# Mutating a minibinder against Orientia CyaY

The target was the iron donor protein CyaY from Orientia: MLENDFVVLASKAISQIADNIILEDPKGIIDINFVDEMILYVTISTKQFVITGHTSARQIWVVSPISGPHHFSYINNRWLNRNKQDLLLLIHSEINQLINFNVHLNTSNE

The starting binder had 77 residues: SPEAEKLKRQQSIAAQLIQSFGEVLKDAVEDFPEKVASGEIDEDGPDGLPAFKERLKEFVAAMAKELSPDLKKLYAQ

Predicted starting complex, target first:
């Protein structure tokens, strides 16, 4: 994969993750900080994801407070890790898990 | 304390980044001899050992440089 092709694909994927989180968080409990189109910080209460494009490796790395570190490569038009998990699905599932946990805690306090 | 919790989070993230660096580097190092053994790469050809050593050096340098903004932003939060 050419470097420029990676940068275009990775920044697009990371942008899509950010956009999806905004749509999934109508109550605004998630803090998003997007840096240089290649680094996304996602904070929910005390938990933080870091999603980073690494041009040298042609990979997107995820630091997850739930499942630990992952590294994704672009294979057959998808970002896949070594366990063949899809980047967008993994982030969607884990973010929704944390949103649901946080909503239940707030409901219990109300 | 809130400062202690923030530091624990930052240290956990930094540790995960270091772990990812090590795993990716290990994969790259192991891939070359496997391809030589299978015949996919001719060890004495243009994609052989000298080319791999140069690519490995460049890869390590570039990844270390890429991690600096991640760590800088992490500890600036």
């Amino acid at each position: 994969m050419l470097e420029n092709d990676f940068v275009v694909l990775a920044s697009k994927a990371i942008s899509q993750i950010a956009d999806n989180i905004i749509l999934e968080d109508p109550k605004g409990i998630i803090d998003i900080n997007f840096v240089d189109e290649m680094i996304l910080y996602v904070t929910i209460s005390t938990k933080q994801f870091v999603i980073t494009g690494h041009t040298s490796a042609r990979q997107i790395w995820v630091v997850s407070p739930i499942s630990g570190p992952h590294h994704f490569s672009y294979i057959n038009n998808r970002w896949l890790n070594r366990n063949k998990q899809d980047l967008l699905l993994l982030i969607h599932s884990e973010i929704n898990q944390l949103i649901n946990f946080n909503v239940h805690l707030n409901t219990s306090n109300e | 304390s809130p400062e202690a919790e923030k530091l624990k989070r930052q240290q956990s993230i930094a540790a995960q980044l270091i772990q990812s660096f090590g795993e990716v580097l290990k994969d790259a190092v192991e891939d070359f001899p496997e391809k030589v053994a299978s015949g996919e790469i001719d060890e004495d050809g243009p994609d052989g050992l000298p080319a791999f050593k140069e690519r490995l050096k460049e890869f390590v340098a570039a990844m270390a440089k890429e991690l600096s903004p991640d760590l800088k932003k992490l500890y600036a939060q």

The site spanned target strands carrying Y41, V50, H54, W61 and V63, along with nearby loops and the helical stretch from T55 to A57. Binder helix 1 ran from target Q48 past target V63 and W61 to target R82, while helix 2 reached from target A57 to target V35.

All structures were computed, and every verdict on binding came from a prediction about the interface, not a measurement. Each design was built from, and compared with, the best so far, called the reference. Below, residues belong to the binder unless assigned to the target.

## 1. F59L

With F59L, the binder's predicted hold on the target was essentially unchanged. In helix 2, F59 had rested against target S56 and A57, and the smaller leucine reached only the serine. The aromatic ring thus seemed dispensable, but the starting design remained the reference.

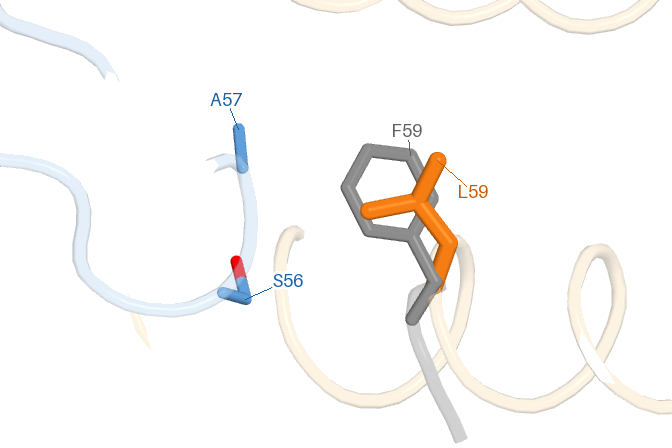
F59L beside target S56 and A57, with the old side chain gray, the new one orange and target residues blue. In every panel, a dashed line is a polar contact in that particular model; the text goes by what most predictions agree on, which may be fewer bonds.

## 2. I13L, L17F, D27L

I13L, L17F and D27L, all in helix 1, gave a far looser predicted binder than the reference. I13 and L17 had shared target V63, and D27 had formed a salt bridge with target R82. The variant could not be placed reliably, so reshaped hydrophobic packing and the lost charge both remained possible causes.

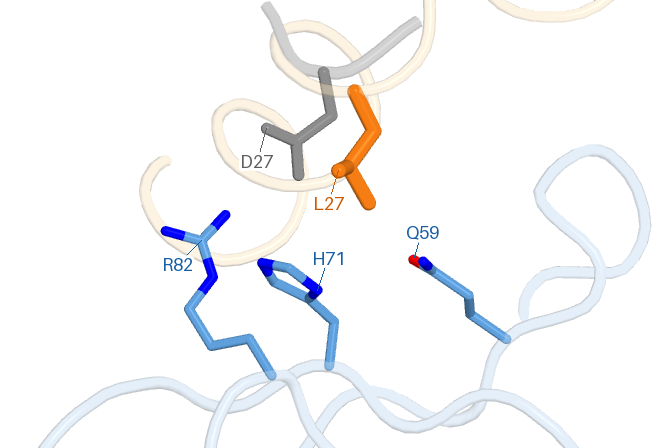
D27L overlaid on the reference pose, near target Q59, H71 and R82.

## 3. Q19V, D27S, F59S

The Q19V, D27S, F59S variant was predicted to be much less able to bind. The original residues had met target P69, R82 and the S56–A57 pair, respectively. All the replacements were smaller, which may have thinned the interface along both helices at once.

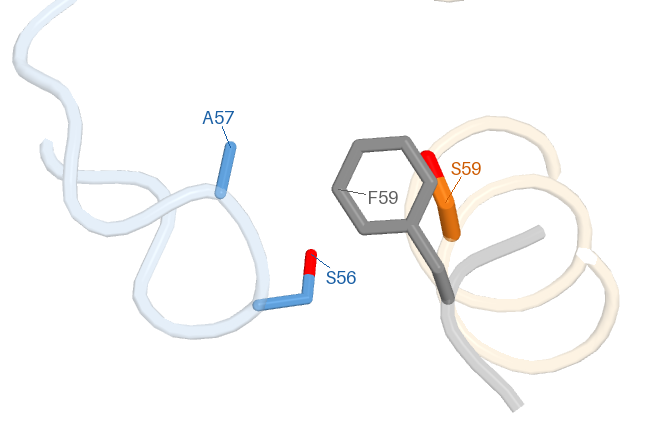
F59S superimposed on the reference pose, beside target S56 and A57.

## 4. A62F

Set against the reference, A62F was a far weaker binder in the model. A62, in helix 2, had only grazed target S56. A marginal contact need not mean spare room, and the bulky ring probably crowded the target's helical stretch.

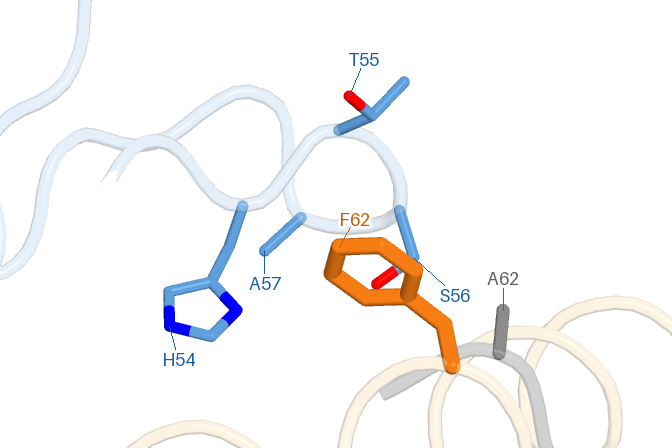
A62F in the reference pose, with target H54, T55, S56 and A57.

## 5. I13R

I13R was expected to weaken binding severely. I13 had nestled against target Q48, V50 and V63, whereas the arginine variant found no dependable bound arrangement. Valines offer a charged group nothing in exchange for the water it sheds, which likely made arginine a poor match.

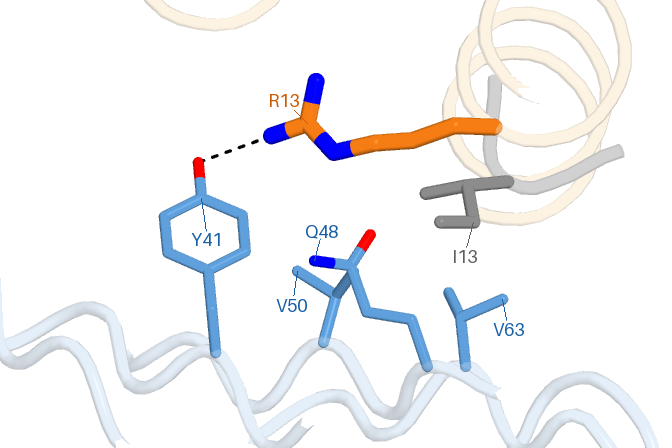
I13R among target Y41, Q48, V50 and V63.

## 6. Q16R, E23D, Q77L

With Q16R, E23D and Q77L, the modelled grip loosened sharply. Each original residue had made a hydrogen bond: Q16 to the backbone of target S64, E23 to target H71, and the terminal Q77 to target Q48. Altered reach and polarity could have disrupted these, though no mutation could be singled out.

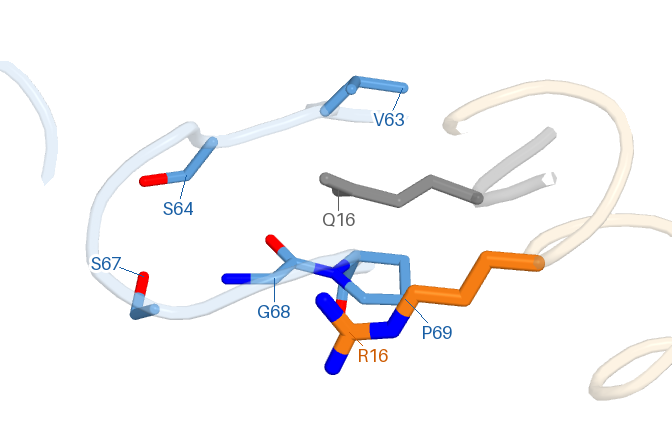
Q16R mapped onto the reference pose, near target V63, S64, G68 and P69.

## 7. E66K

Evaluated alone, E66K yielded a much looser predicted binder. From helix 2, E66 had hydrogen-bonded to target H54 and S56 and to the backbone of target T55 and S56. A carboxylate can accept bonds from the backbone amides exposed where a helix begins. Lysine cannot, which plausibly explained the loss.

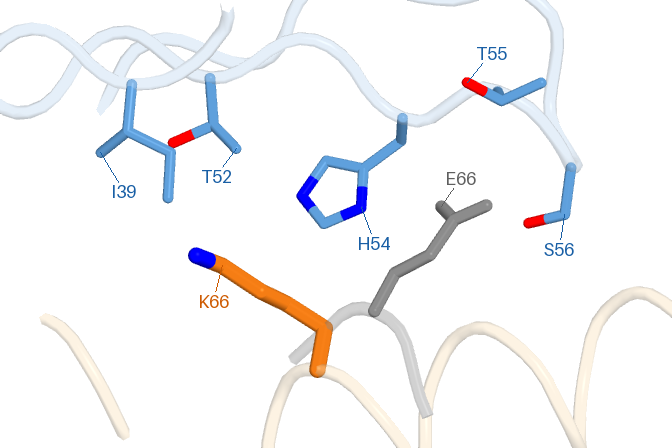
E66K overlaid on the reference pose, with target H54, T55 and S56.

## 8. M63L

M63L was predicted to leave the binder better able to bind. M63, in helix 2, had leaned on target W61, and leucine kept that contact while also reaching target H54. Its branched, less flexible side chain may have fitted these rings more snugly. This design became the reference.

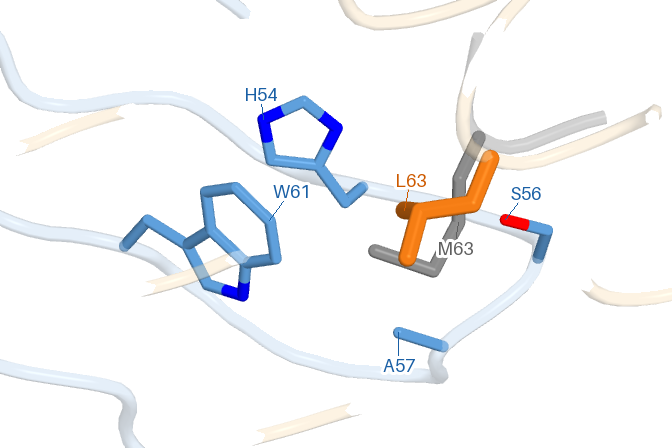
M63L beside target H54, S56, A57 and W61.

## 9. I13H, E66D, L67M

Against the new reference, the I13H, E66D, L67M variant was computed to bind far more weakly. L67 had no persistent target contact in this reference, so suspicion fell on the other positions. Histidine brought polarity toward target V50 and V63, while aspartate kept the charge of E66 but perhaps fell short of its partners.

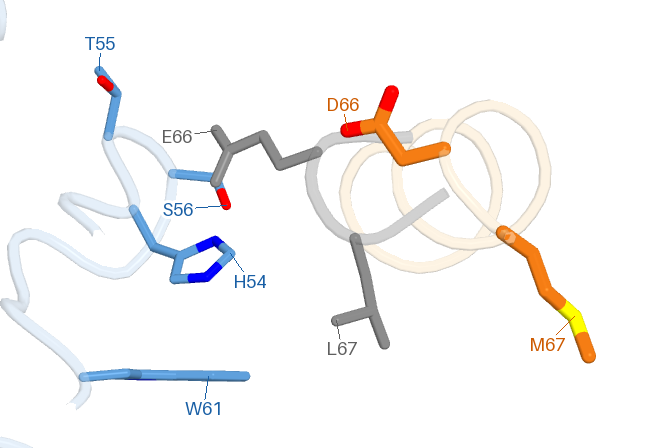
E66D and L67M in the reference pose, near target H54, T55, S56 and W61.

## 10. F32Y

F32Y was expected to weaken binding greatly. F32, in helix 1, had made no lasting contact with the target, and tyrosine added only a hydroxyl group. The contacts did not explain this result.

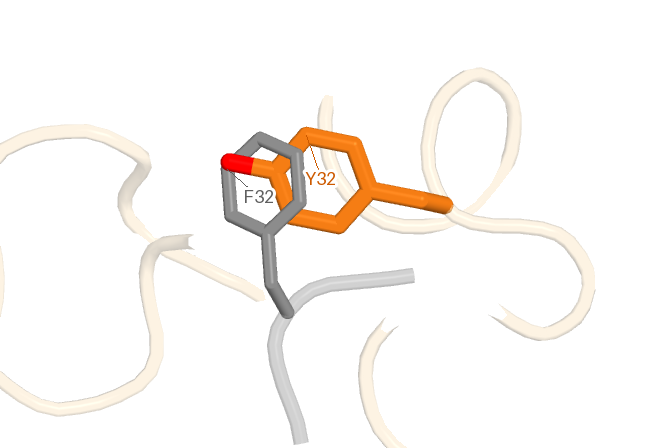
F32Y superimposed on the reference pose, with no target residue near enough to draw.

## 11. Q16N, S20V, F21E

With Q16N, S20V and F21E in helix 1, the predicted hold became far looser. Q16 had lain against target V63, G68 and P69, while S20 had touched target W61 and F21 had just brushed it. The shorter asparagine might have lost that reach, but the effects of the mutations could not be separated.

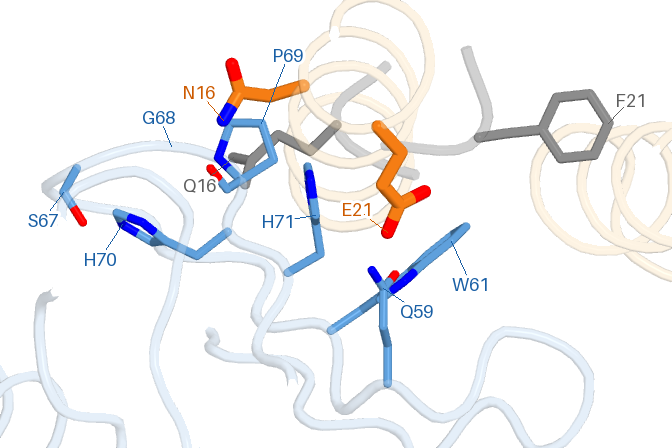
F21E and Q16N mapped onto the reference pose, around target W61, G68, P69 and H71.

## 12. I13S, E23S, L63V

Combining I13S, E23S and L63V produced a much looser binder in the model. I13 had covered target V50 and V63, E23 had touched target H71, and L63 had spanned target H54 and W61. Every side chain shrank, possibly leaving gaps that even a hydrophobic valine could not fill.

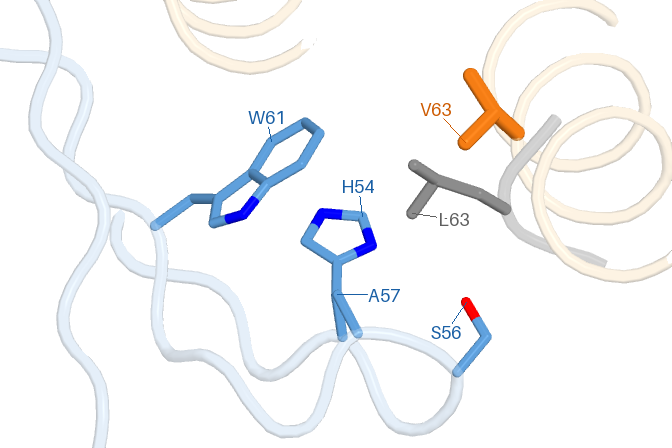
L63V overlaid on the reference pose, beside target H54, S56, A57 and W61.

## 13. R9K, F59L, E66I

R9K, F59L and E66I were predicted to leave the binder far less able to bind. R9, in helix 1, had rested on target Q48, and F59L had made little difference earlier. E66I was the likeliest cause, though not isolated, because an isoleucine side chain cannot hydrogen-bond to target H54, T55 or S56.

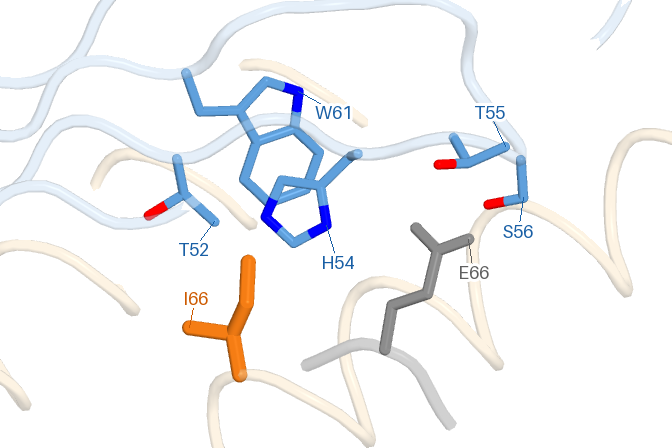
E66I in the reference pose, with target T52, H54, T55, S56 and W61.

## 14. L63Q, E66Y, D70T

Compared with the reference, the L63Q, E66Y, D70T variant was a far weaker predicted binder. D70, in helix 2, had merely skimmed target I39, T52 and H54. More probable causes were the polar glutamine facing target W61 and the removal of the carboxylate beside target S56.

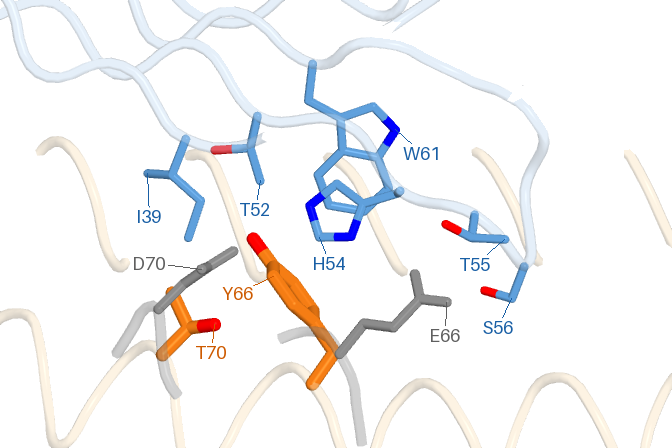
E66Y and D70T superimposed on the reference pose, near target I39, T52, H54 and S56.

## 15. I13F, L63H, D70L

I13F, L63H and D70L were together expected to impair binding severely. Phenylalanine may have been too large for the place I13 had held on target V50 and V63, and histidine too polar to replace L63 against target W61. With D70 also changed and no trustworthy complex to inspect, these remained guesses.

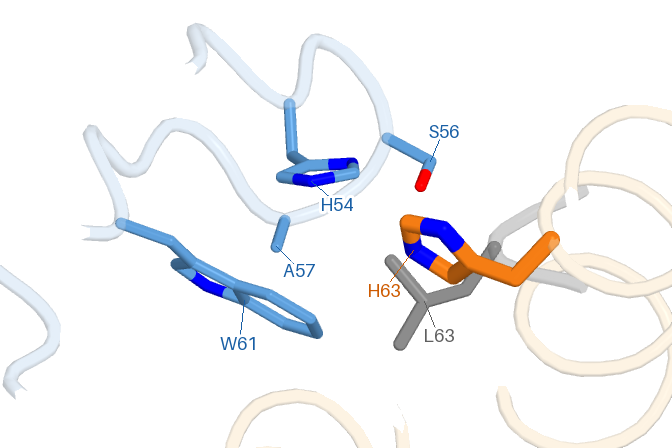
L63H mapped onto the reference pose, beside target H54, S56, A57 and W61.

## 16. R9Q, L17Y, D27Y

With R9Q, L17Y and D27Y, the computed hold slackened greatly. R9 had contacted target Q48 and L17 target V63, while D27 only brushed target H71 in this reference. A lost salt bridge was therefore an unlikely explanation, and crowding by tyrosine at position 17 a more plausible one.

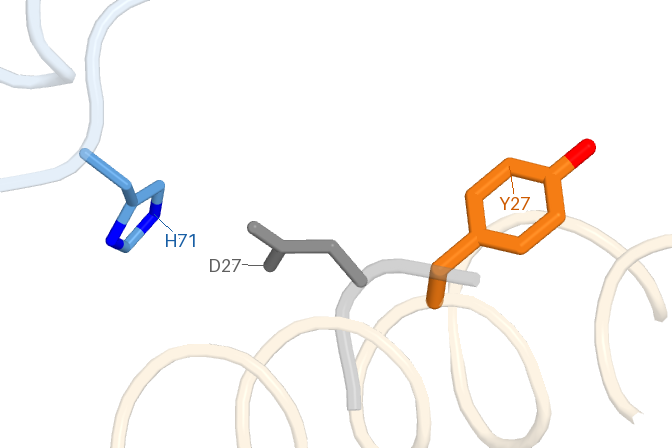
D27Y overlaid on the reference pose, next to target H71.

## 17. Q16K, S20E, F59M

The design carrying Q16K, S20E and F59M was modelled as a far looser binder. Charged groups replaced neutral ones facing target V63 and P69 at position 16 and target W61 at position 20, and burying them may have been costly. Methionine beside target S56 and A57 seemed milder, given the earlier tolerance of leucine.

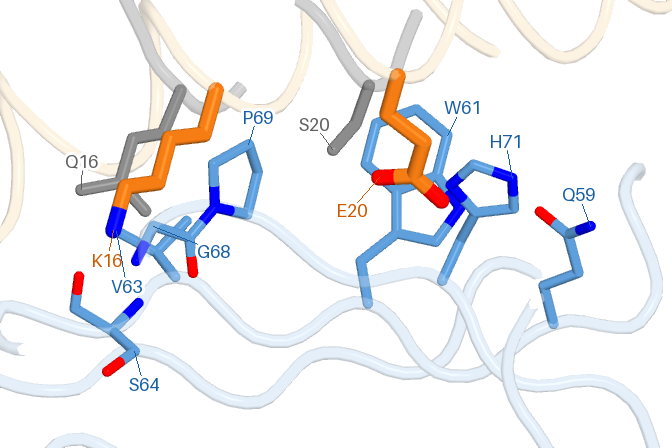
S20E and Q16K in the reference pose, among target W61, V63, P69 and H71.

## 18. S1N, S20V, K53E

The S1N, S20V, K53E variant was predicted to be better able to bind, and became the reference. Position 1, at the chain's start, and position 53, in helix 2, had no stable target contact before or after. Whereas S20 had met only target W61, valine also reached target P69 and H71, suggesting that a small hydrophobic group suited this cluster of rings, although S20V was never tested alone.

Elsewhere, F21 settled against target W61 and L74 gained a backbone hydrogen bond with target Y41. Q19 left target P69, and Q16 lost both target G68 and its bond to the target S64 backbone, so these contacts appeared dispensable.

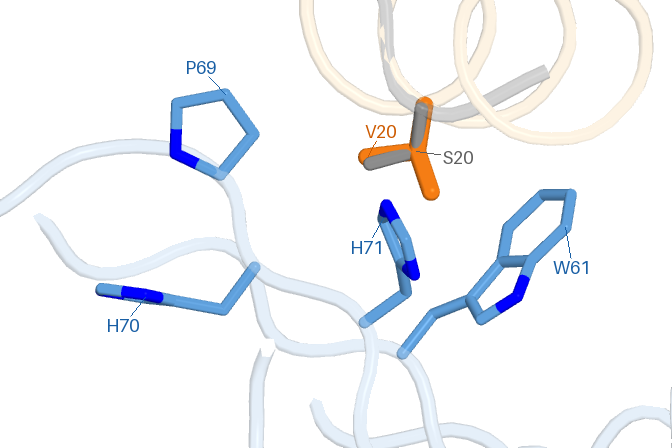
S20V among target W61, P69, H70 and H71.

## 19. F21E, V60K, D70T

Set against that reference, the F21E, V60K, D70T variant was a stronger predicted binder, and was kept. D70 had been hydrogen-bonded to target H54, whereas threonine lay against target I39 and made a backbone hydrogen bond with target Y41. E21 touched target W61 as F21 had, and position 60 in helix 2 stayed off the interface.

L67 took over from L63 against target H54, K73 reached target Y41, and L74 lost its backbone bond. Helix 2 may have seated better, but the credit belonged to the set. F21E and D70T, like S20V, had appeared in much poorer designs, a reminder that a combination's result need not apply to each member.

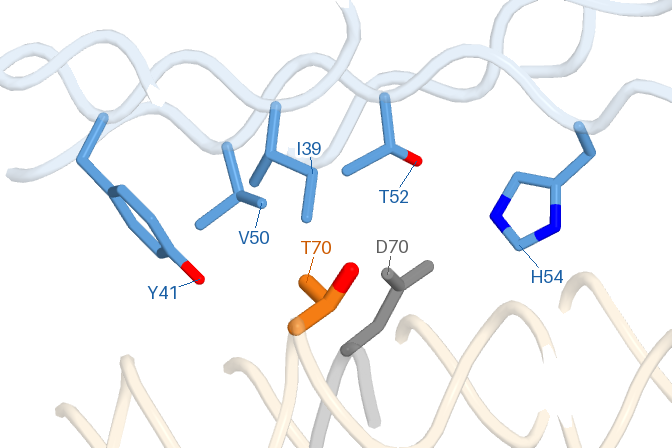
D70T beside target I39, Y41, V50, T52 and H54.

## What the predictions favored

Design 19 was the best overall, carrying S1N, S20V, F21E, K53E, V60K, M63L and D70T. It was predicted to bind far better than the start, through a confidently modelled interface.

Its sequence was: NPEAEKLKRQQSIAAQLIQVEGEVLKDAVEDFPEKVASGEIDEDGPDGLPAFEERLKEFKAALAKELSPTLKKLYAQ

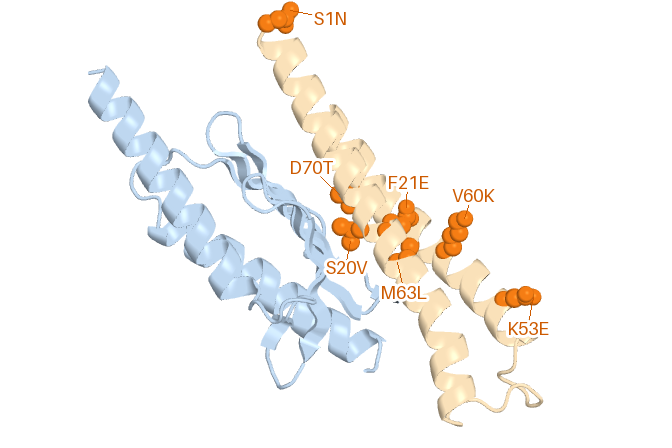
The final complex, with the target pale blue, the binder pale orange and side chains that differ from the start as orange spheres.

On helix 1, the predictions favored aliphatic side chains of modest size: I13 and L17 around target V63, and V20 and V24 against target W61 and H71. Polar residues bordered this strip, with Q16 on target P69 and D27 paired with target R82.

On helix 2, they favored glutamate at 66 for hydrogen bonds to target H54, T55 and S56, leucine at 63 against target W61, and phenylalanine or leucine at 59. In the best design, L67 covered target H54, while T70, K73, L74 and the terminal Q77 gathered around target Y41.

The clearest things to avoid were arginine at 13, lysine at 66, a bulky ring at 62 and, for unexplained reasons, tyrosine at 32. Less certainly, since they appeared only in combinations, the predictions disfavored other replacements of I13 or E66, changes to Q16, aromatic residues at 17, and smaller or polar residues at 63.